Client: The target is an EthD domain-containing protein from Alphaproteobacteria.

Target sequence: MYKVLHFLKRKPHLTHEQFRDHFERSHAPMALKFCGHLFSEYRRNYVNMVYTGGDSRQEDSGYGMREWEWDLISEWILPNEEALQEIYRIMQEPDKDALFWADEDRFIDRRATVTVPCEVRDLGTAFNPRGTVFETPSGEPSWD

Starting minibinder sequence: MRSPEELEKYMEELEKLQVAVYKAKKKAEKNGDKELAEKVEKLDDKLWDEYIEAFEEDRKNRR

This is the structural model for those sequences.
């Protein structure tokens, strides 16, 4: 599994809602048109609220609620490295590159875009303590 | 209502126009030609509206 996150900020003249509508009606469908066969999943997480600090129940935890600078955390979830390489190849074709620039220039503050390739760790949500077959050849659990 | 094939061909032609209009917009802005930049911006808006409508028609037809 390969994952890439994009942190995206709207242009100053847009509302969060206008940014979301443009992304969902134009940008995401266009990305899926060209690259949809390469995604395992393509998720758009629109940021509603951020909280800072630790625990709201503890006075000095630094807990708070604040405005955050990104409107969207986008996720590319890919089956393998070849899918990622193919996305980059498609996006670098001159006509595709120009088209994505043209769309993004309408609503994204590209100077604020952050791209985050991820090394993913996943234990699942159903850890099986009674009948586990989650073993290594040595009989010990392994992360590797 | 257009077939998926007709919509795809239409969208491919819109993409060519979207790229050309984007380049014209950037050139007009670089030259400081505000009147031309505004006219090109209106054309750009229409092209992207048509592109969005084509996506929405295709999605509706595939249900």
């Amino acid at each position: 599994m390969y994952k890439v996150l994009h942190f995206l900020k709207r242009k100053p003249h847009l509302t969060h809602e206008q940014f979301r509508d443009h992304f969902e009606r134009s940008h995401a469908p266009m990305a899926l048109k060209f690259c949809g066969h390469l995604f395992s999943e393509y998720r758009r997480n629109y940021v509603n609220m951020v909280y800072t600090g630790g625990d709201s129940r503890q006075e000095d935890s630094g807990y708070g609620m604040r405005e955050w600078e990104w409107d969207l955390i986008s996720e590319w979830i890919l089956p393998n490295e070849e899918a990622l390489q193919e996305i980059y190849r498609i996006m670098q074709e001159p006509d595709k590159d120009a088209l994505f620039w043209a769309d993004e220039d309408r609503f994204i503050d590209r100077r604020a875009t952050v791209t985050v390739p991820c090394e993913v760790r996943d234990l699942g949500t159903a850890f099986n303590p009674r009948g586990t077959v989650f073993e290594t050849p040595s009989g010990e659990p392994s992360w590797d | 209502m257009r077939s998926p094939e007709e919509l795809e061909k239409y969208m491919e032609e819109l993409e060519k126009l979207q790229v050309a209009v984007y380049k014209a917009k950037k050139k007009a802005e670089k030259n400081g030609d505000k009147e031309l930049a505004e006219k090109v911006e209106k054309l750009d808006d229409k092209l992207w509206d048509e592109y969005i409508e084509a996506f929405e028609e295709d999605r509706k037809n595939r249900r």

Consultant: All structures and binding outcomes here are computed predictions, with no measurements behind them.

Client: Is it true that the binder mutation W48→F would leave binding unaffected?

Consultant: Yes, predicted binding is essentially unaffected. On the binder's second helix, W48 lies against target M30, L99, A102, D103 and R106. The smaller phenylalanine keeps R106 and meets target H22 and S26 instead, while binder Q18 gains a hydrogen bond to R106 and binder D45 loses its salt bridge there. The changes may offset one another, and the starting design remains the baseline.

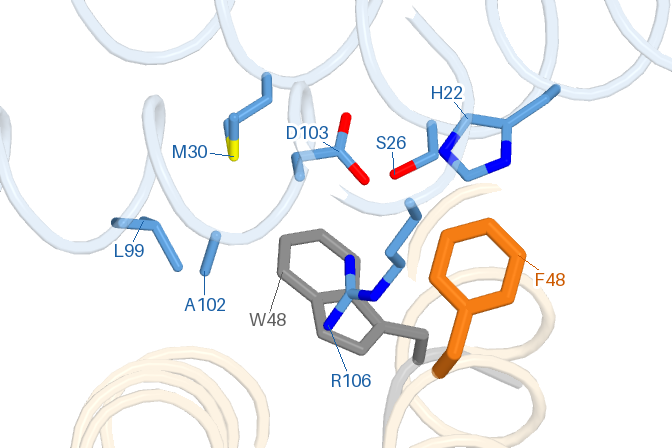
W48→F near target H22, S26, M30, L99 and R106, with the old side chain gray, the new one orange and target residues blue. Dashes in these pictures mark polar contacts in a single prediction; the text goes by what most predictions agree on, which may be fewer bonds.

Client: If we swap in K26→M, does the binder hold on any differently?

Consultant: Not really; the modelled hold is as before. K26, on the first helix, forms a salt bridge with target D105, whereas methionine finds no lasting partner. That charge pair seems dispensable, though the baseline keeps it.

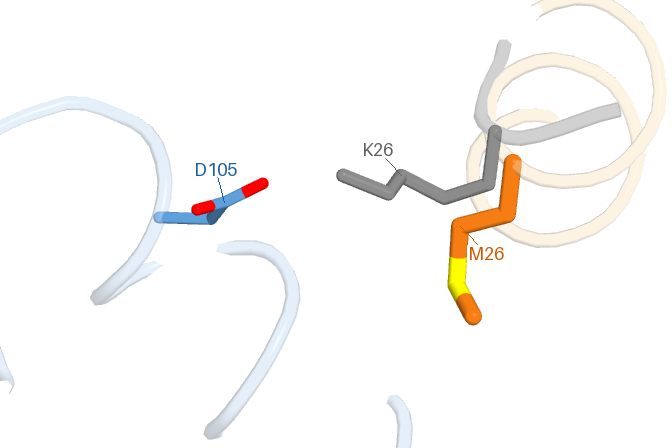
K26→M beside target D105.

Client: Estimate whether Y22→F improves, impairs or maintains binding.

Consultant: It likely improves predicted binding. Both rings reach from the first helix to target W101, A102 and D105. Removing the hydroxyl costs a hydrogen bond to D105, but binder K25 gains a salt bridge with that aspartate. The site may prefer a ring without a polar group that must shed water. F22 joins the baseline.

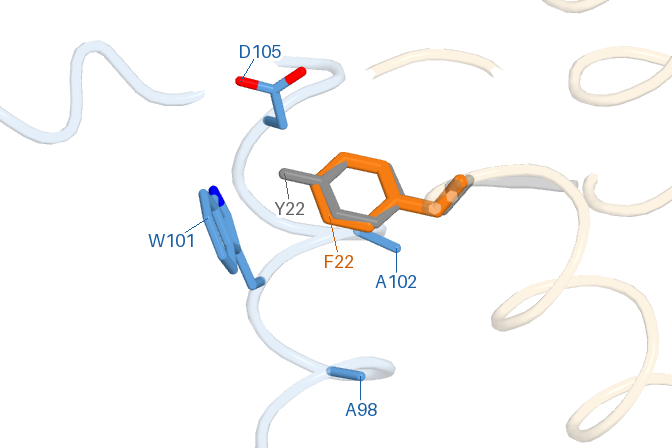
Y22→F among target A98, W101, A102 and D105.

Client: Would Q18→I + F55→L leave binding unaffected?

Consultant: No, binding is predicted to rise. On the first helix, I18 keeps glutamine's contact with target L99, plausibly as a better hydrophobic match. On the second, L55 retains target P29 and M30 but gives up K33, which binder E8 and M11 now engage. Binder R59 also reaches P29, while binder D44 and D45 lose their salt bridges to target R106. Neither mutation can be credited alone, and both carry forward.

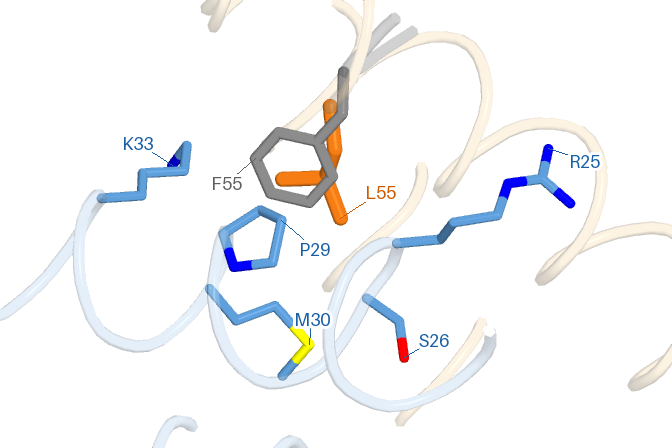
F55→L near target P29, M30 and K33.

Client: With E41→D + L43→E, does the hold change?

Consultant: Not really; it is predicted to be the same. Neither second-helix position touches the target consistently before or after, which may be why a shorter acid and an added charge are tolerated. The baseline stands.

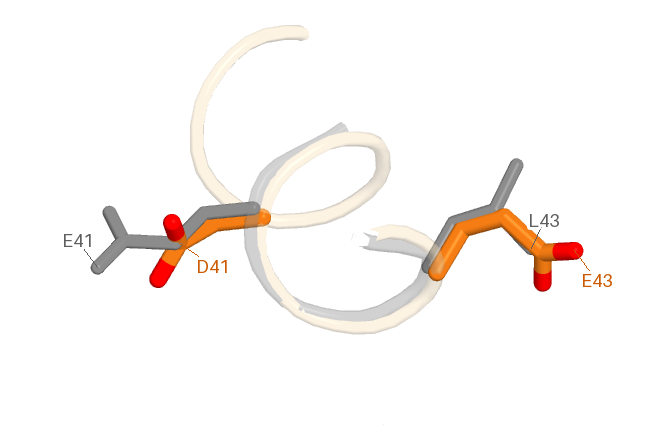
E41→D + L43→E, with no target residue close enough to draw.

Client: What is your estimate for D45→A: better, worse or maintained?

Consultant: Likely maintained, by the predictions. Binder D45 has already lost its pairing with target R106 in this baseline, and alanine adds no contact. The mutation is not kept.

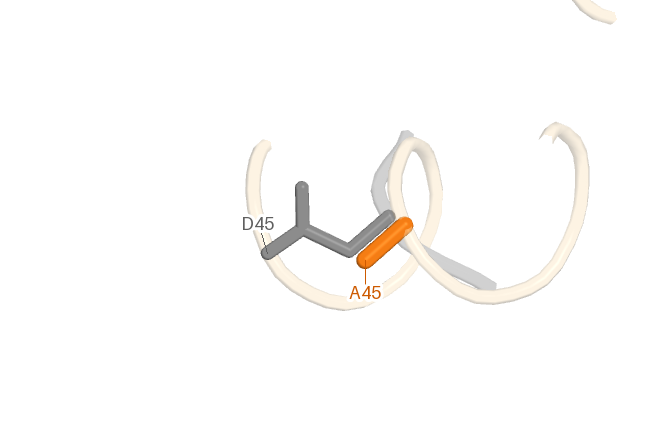
D45→A, with no target residue near enough to show.

Client: Is it true that F22→L would make no difference?

Consultant: No, predicted binding drops. Leucine still meets target W101 and A102 and picks up A98, but loses D105, and binder K26's salt bridge to D105 also disappears. A flat ring probably covers this patch better than a branched chain. F22 stays.

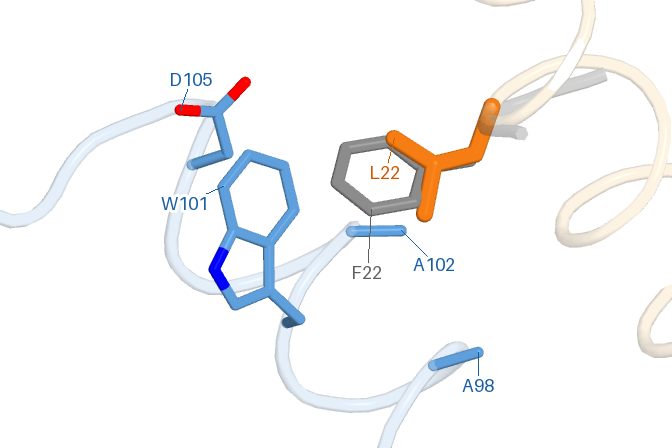
F22→L among target A98, W101, A102 and D105.

Client: If this round takes E41→D by itself, does the binder hold differently?

Consultant: Not in the prediction. The side chain shortens but keeps its charge, and neither version has a stable target contact. The baseline is unchanged.

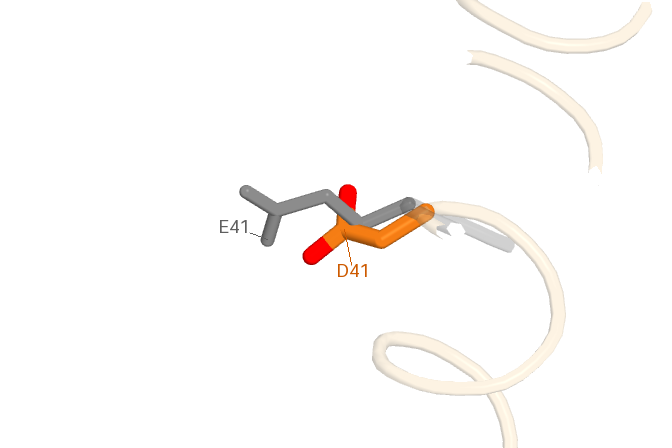
E41→D, with no target residue within drawing range.

Client: Estimate whether L55→H helps, hurts or preserves binding.

Consultant: It is expected to hurt. Histidine touches target P29 and K33 but leaves M30, and binder R59 comes away from P29. Binder D44 and D45 regain salt bridges to target R106, apparently without compensating. A polar ring seems less suited than leucine to the nonpolar proline and methionine, so L55 stays.

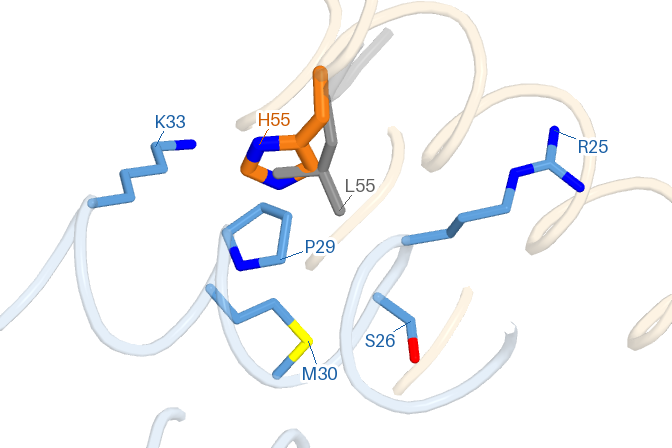
L55→H near target P29, M30 and K33.

Client: Would binding be unaffected by E8→Q + E15→T?

Consultant: Yes, essentially, as modelled. Both first-helix glutamates lose their salt bridges to target K33, but Q8 hydrogen-bonds to it and binder D58 supplies a new bridge. T15 still touches target L99, though binder V19 no longer does. The lysine's replacement partners may explain the tolerance. Neither mutation is adopted.

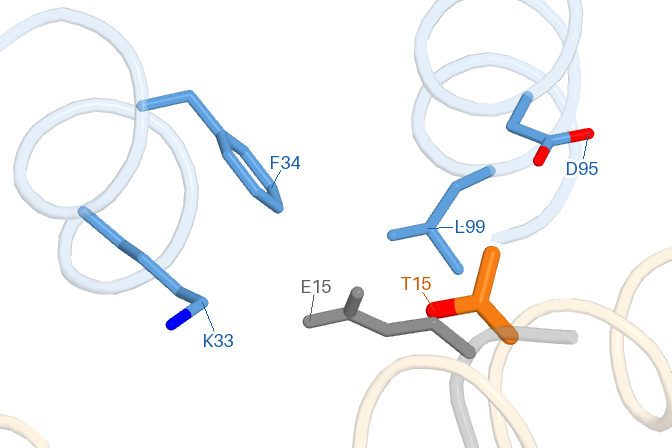
E15→T near target K33, F34, D95 and L99.

Client: If we swap in K25→M + L55→A, is the hold any different?

Consultant: Yes, the predicted hold is far weaker. Binder K25 only grazes target D105, and methionine makes no lasting contact. Alanine loses leucine's contacts with target P29 and M30, while binder E8 and M11 let go of target K33. Lost packing at 55 is a plausible cause, but this round cannot separate the two mutations. The baseline stands.

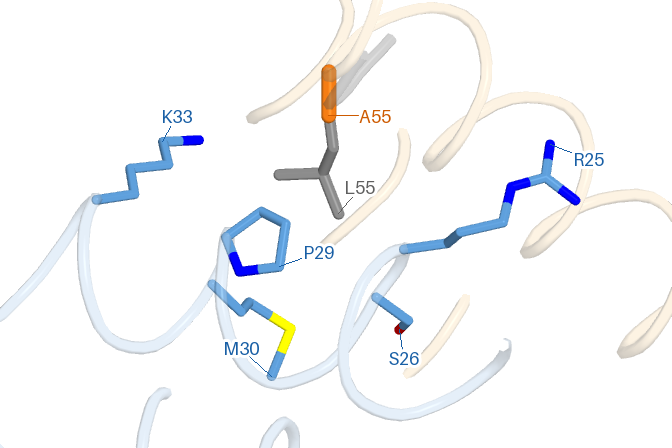
L55→A with target P29, M30 and K33.

Client: Does F22→I improve, impair or maintain binding, in your estimate?

Consultant: It greatly impairs predicted binding. Isoleucine meets target A98 and A102 but misses W101 and D105. Binder K26 loses its bridge to D105, binder W48 loses A102, and binder V19 shifts from target A98 to D95. Branching close to the backbone may fit badly and unsettle the neighbors. F22 is retained.

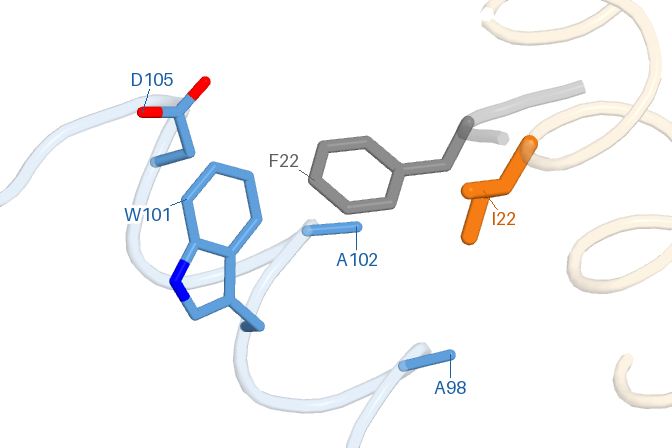
F22→I among target A98, W101, A102 and D105.

Client: Is it true that V19→F + K25→I would leave binding as it is?

Consultant: No, computed binding falls sharply. On the first helix, V19 rests against target A98 and L99, whereas phenylalanine keeps only A98. I25 loses lysine's faint contact with target D105. The ring may be too bulky at 19, though neither mutation is tested alone. Both are dropped.

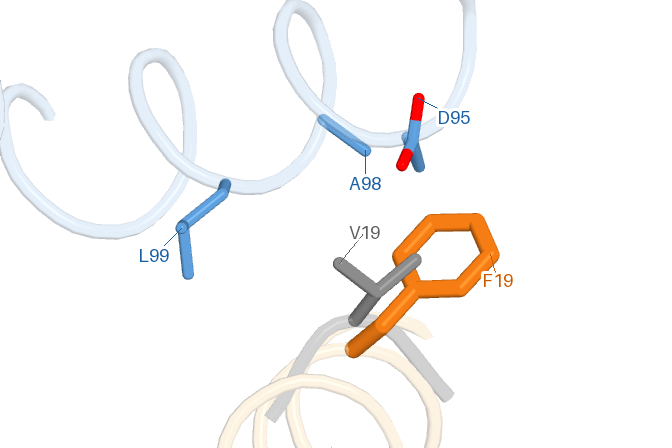
V19→F near target D95, A98 and L99.

Client: Does the E8→Y variant hold the target any differently?

Consultant: Yes, it is predicted to hold less well. Tyrosine lies against target K33 where glutamate forms a salt bridge. An aromatic contact seems a poor substitute, and unlike the round with Q8, no replacement bridge appears. E8 stays.

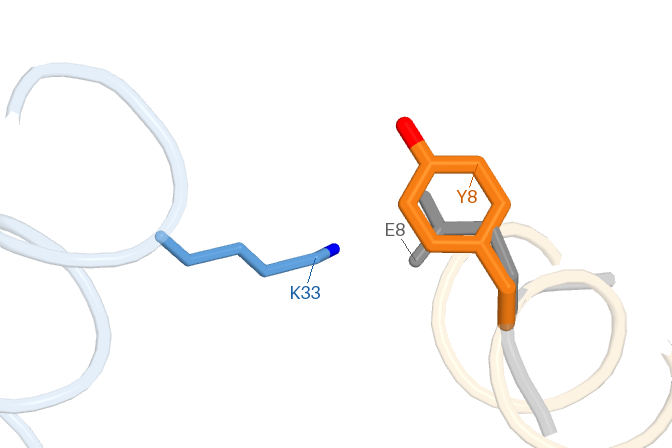
E8→Y beside target K33.

Client: Estimate whether F22→W strengthens, weakens or maintains binding.

Consultant: It likely maintains modelled binding. Tryptophan covers target W101 and A102, adds A98 and hydrogen-bonds to D105. This fits a preference for aromatic side chains, with no evident reward for extra size or a hydrogen bond. The baseline keeps F22.

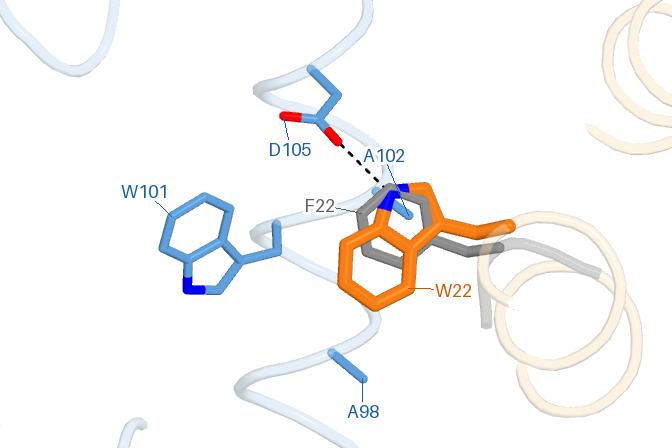
F22→W among target A98, W101, A102 and D105.

Client: Would L55→E leave binding unaffected?

Consultant: No, a large drop is predicted. Glutamate keeps target P29 but loses M30, and binder E8, M11 and E15 all part from target K33. A charge on this nonpolar patch is probably costly and may disturb the neighboring lysine's contacts. L55 stays.

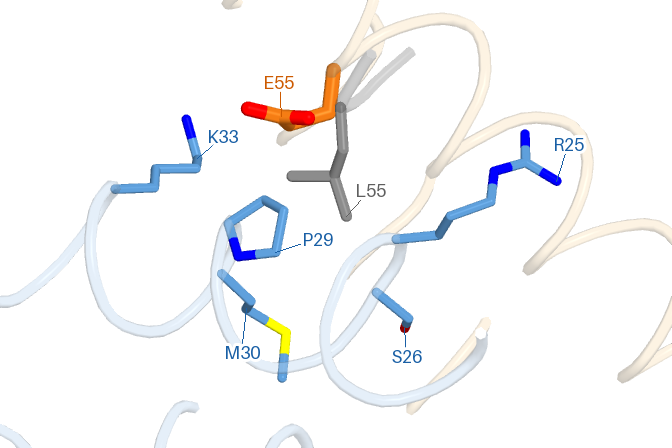
L55→E near target P29, M30 and K33.

Client: Which design comes out best overall?

Consultant: The one carrying Q18→I + Y22→F + F55→L. It is predicted to bind far better than the start, with a confidently modelled interface.

Final sequence: MRSPEELEKYMEELEKLIVAVFKAKKKAEKNGDKELAEKVEKLDDKLWDEYIEALEEDRKNRR

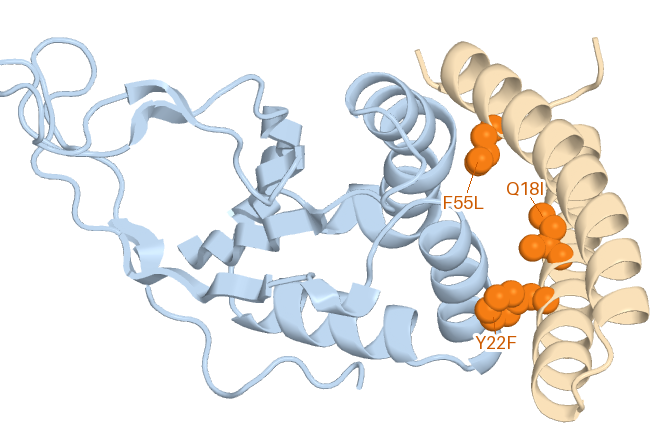
The final complex, with the target pale blue, the binder pale orange and the side chains from Q18→I + Y22→F + F55→L as orange spheres.

Client: What does this target want from a binder?

Consultant: The predictions favor hydrophobic contacts from both binder helices. Position 22 wants an aromatic ring against target W101, A102 and D105, with phenylalanine ahead of tyrosine and about level with tryptophan. Position 55 suits leucine against target P29 and M30, and that mutation arrives together with I18 against target L99. Binder V19, W48, Y51 and I52 extend the packing, and phenylalanine is tolerated at 48 in the starting design.

Around these, binder E8 and E15 pair with target K33, binder K26 with target D105, and binder E56 with target R25. Some of those bridges appear replaceable, and the mutations tried at binder 41, 43 and 45 matter little. The predictions disfavor leucine or isoleucine at 22, histidine or glutamate at 55, tyrosine at 8, and the combinations K25→M + L55→A and V19→F + K25→I.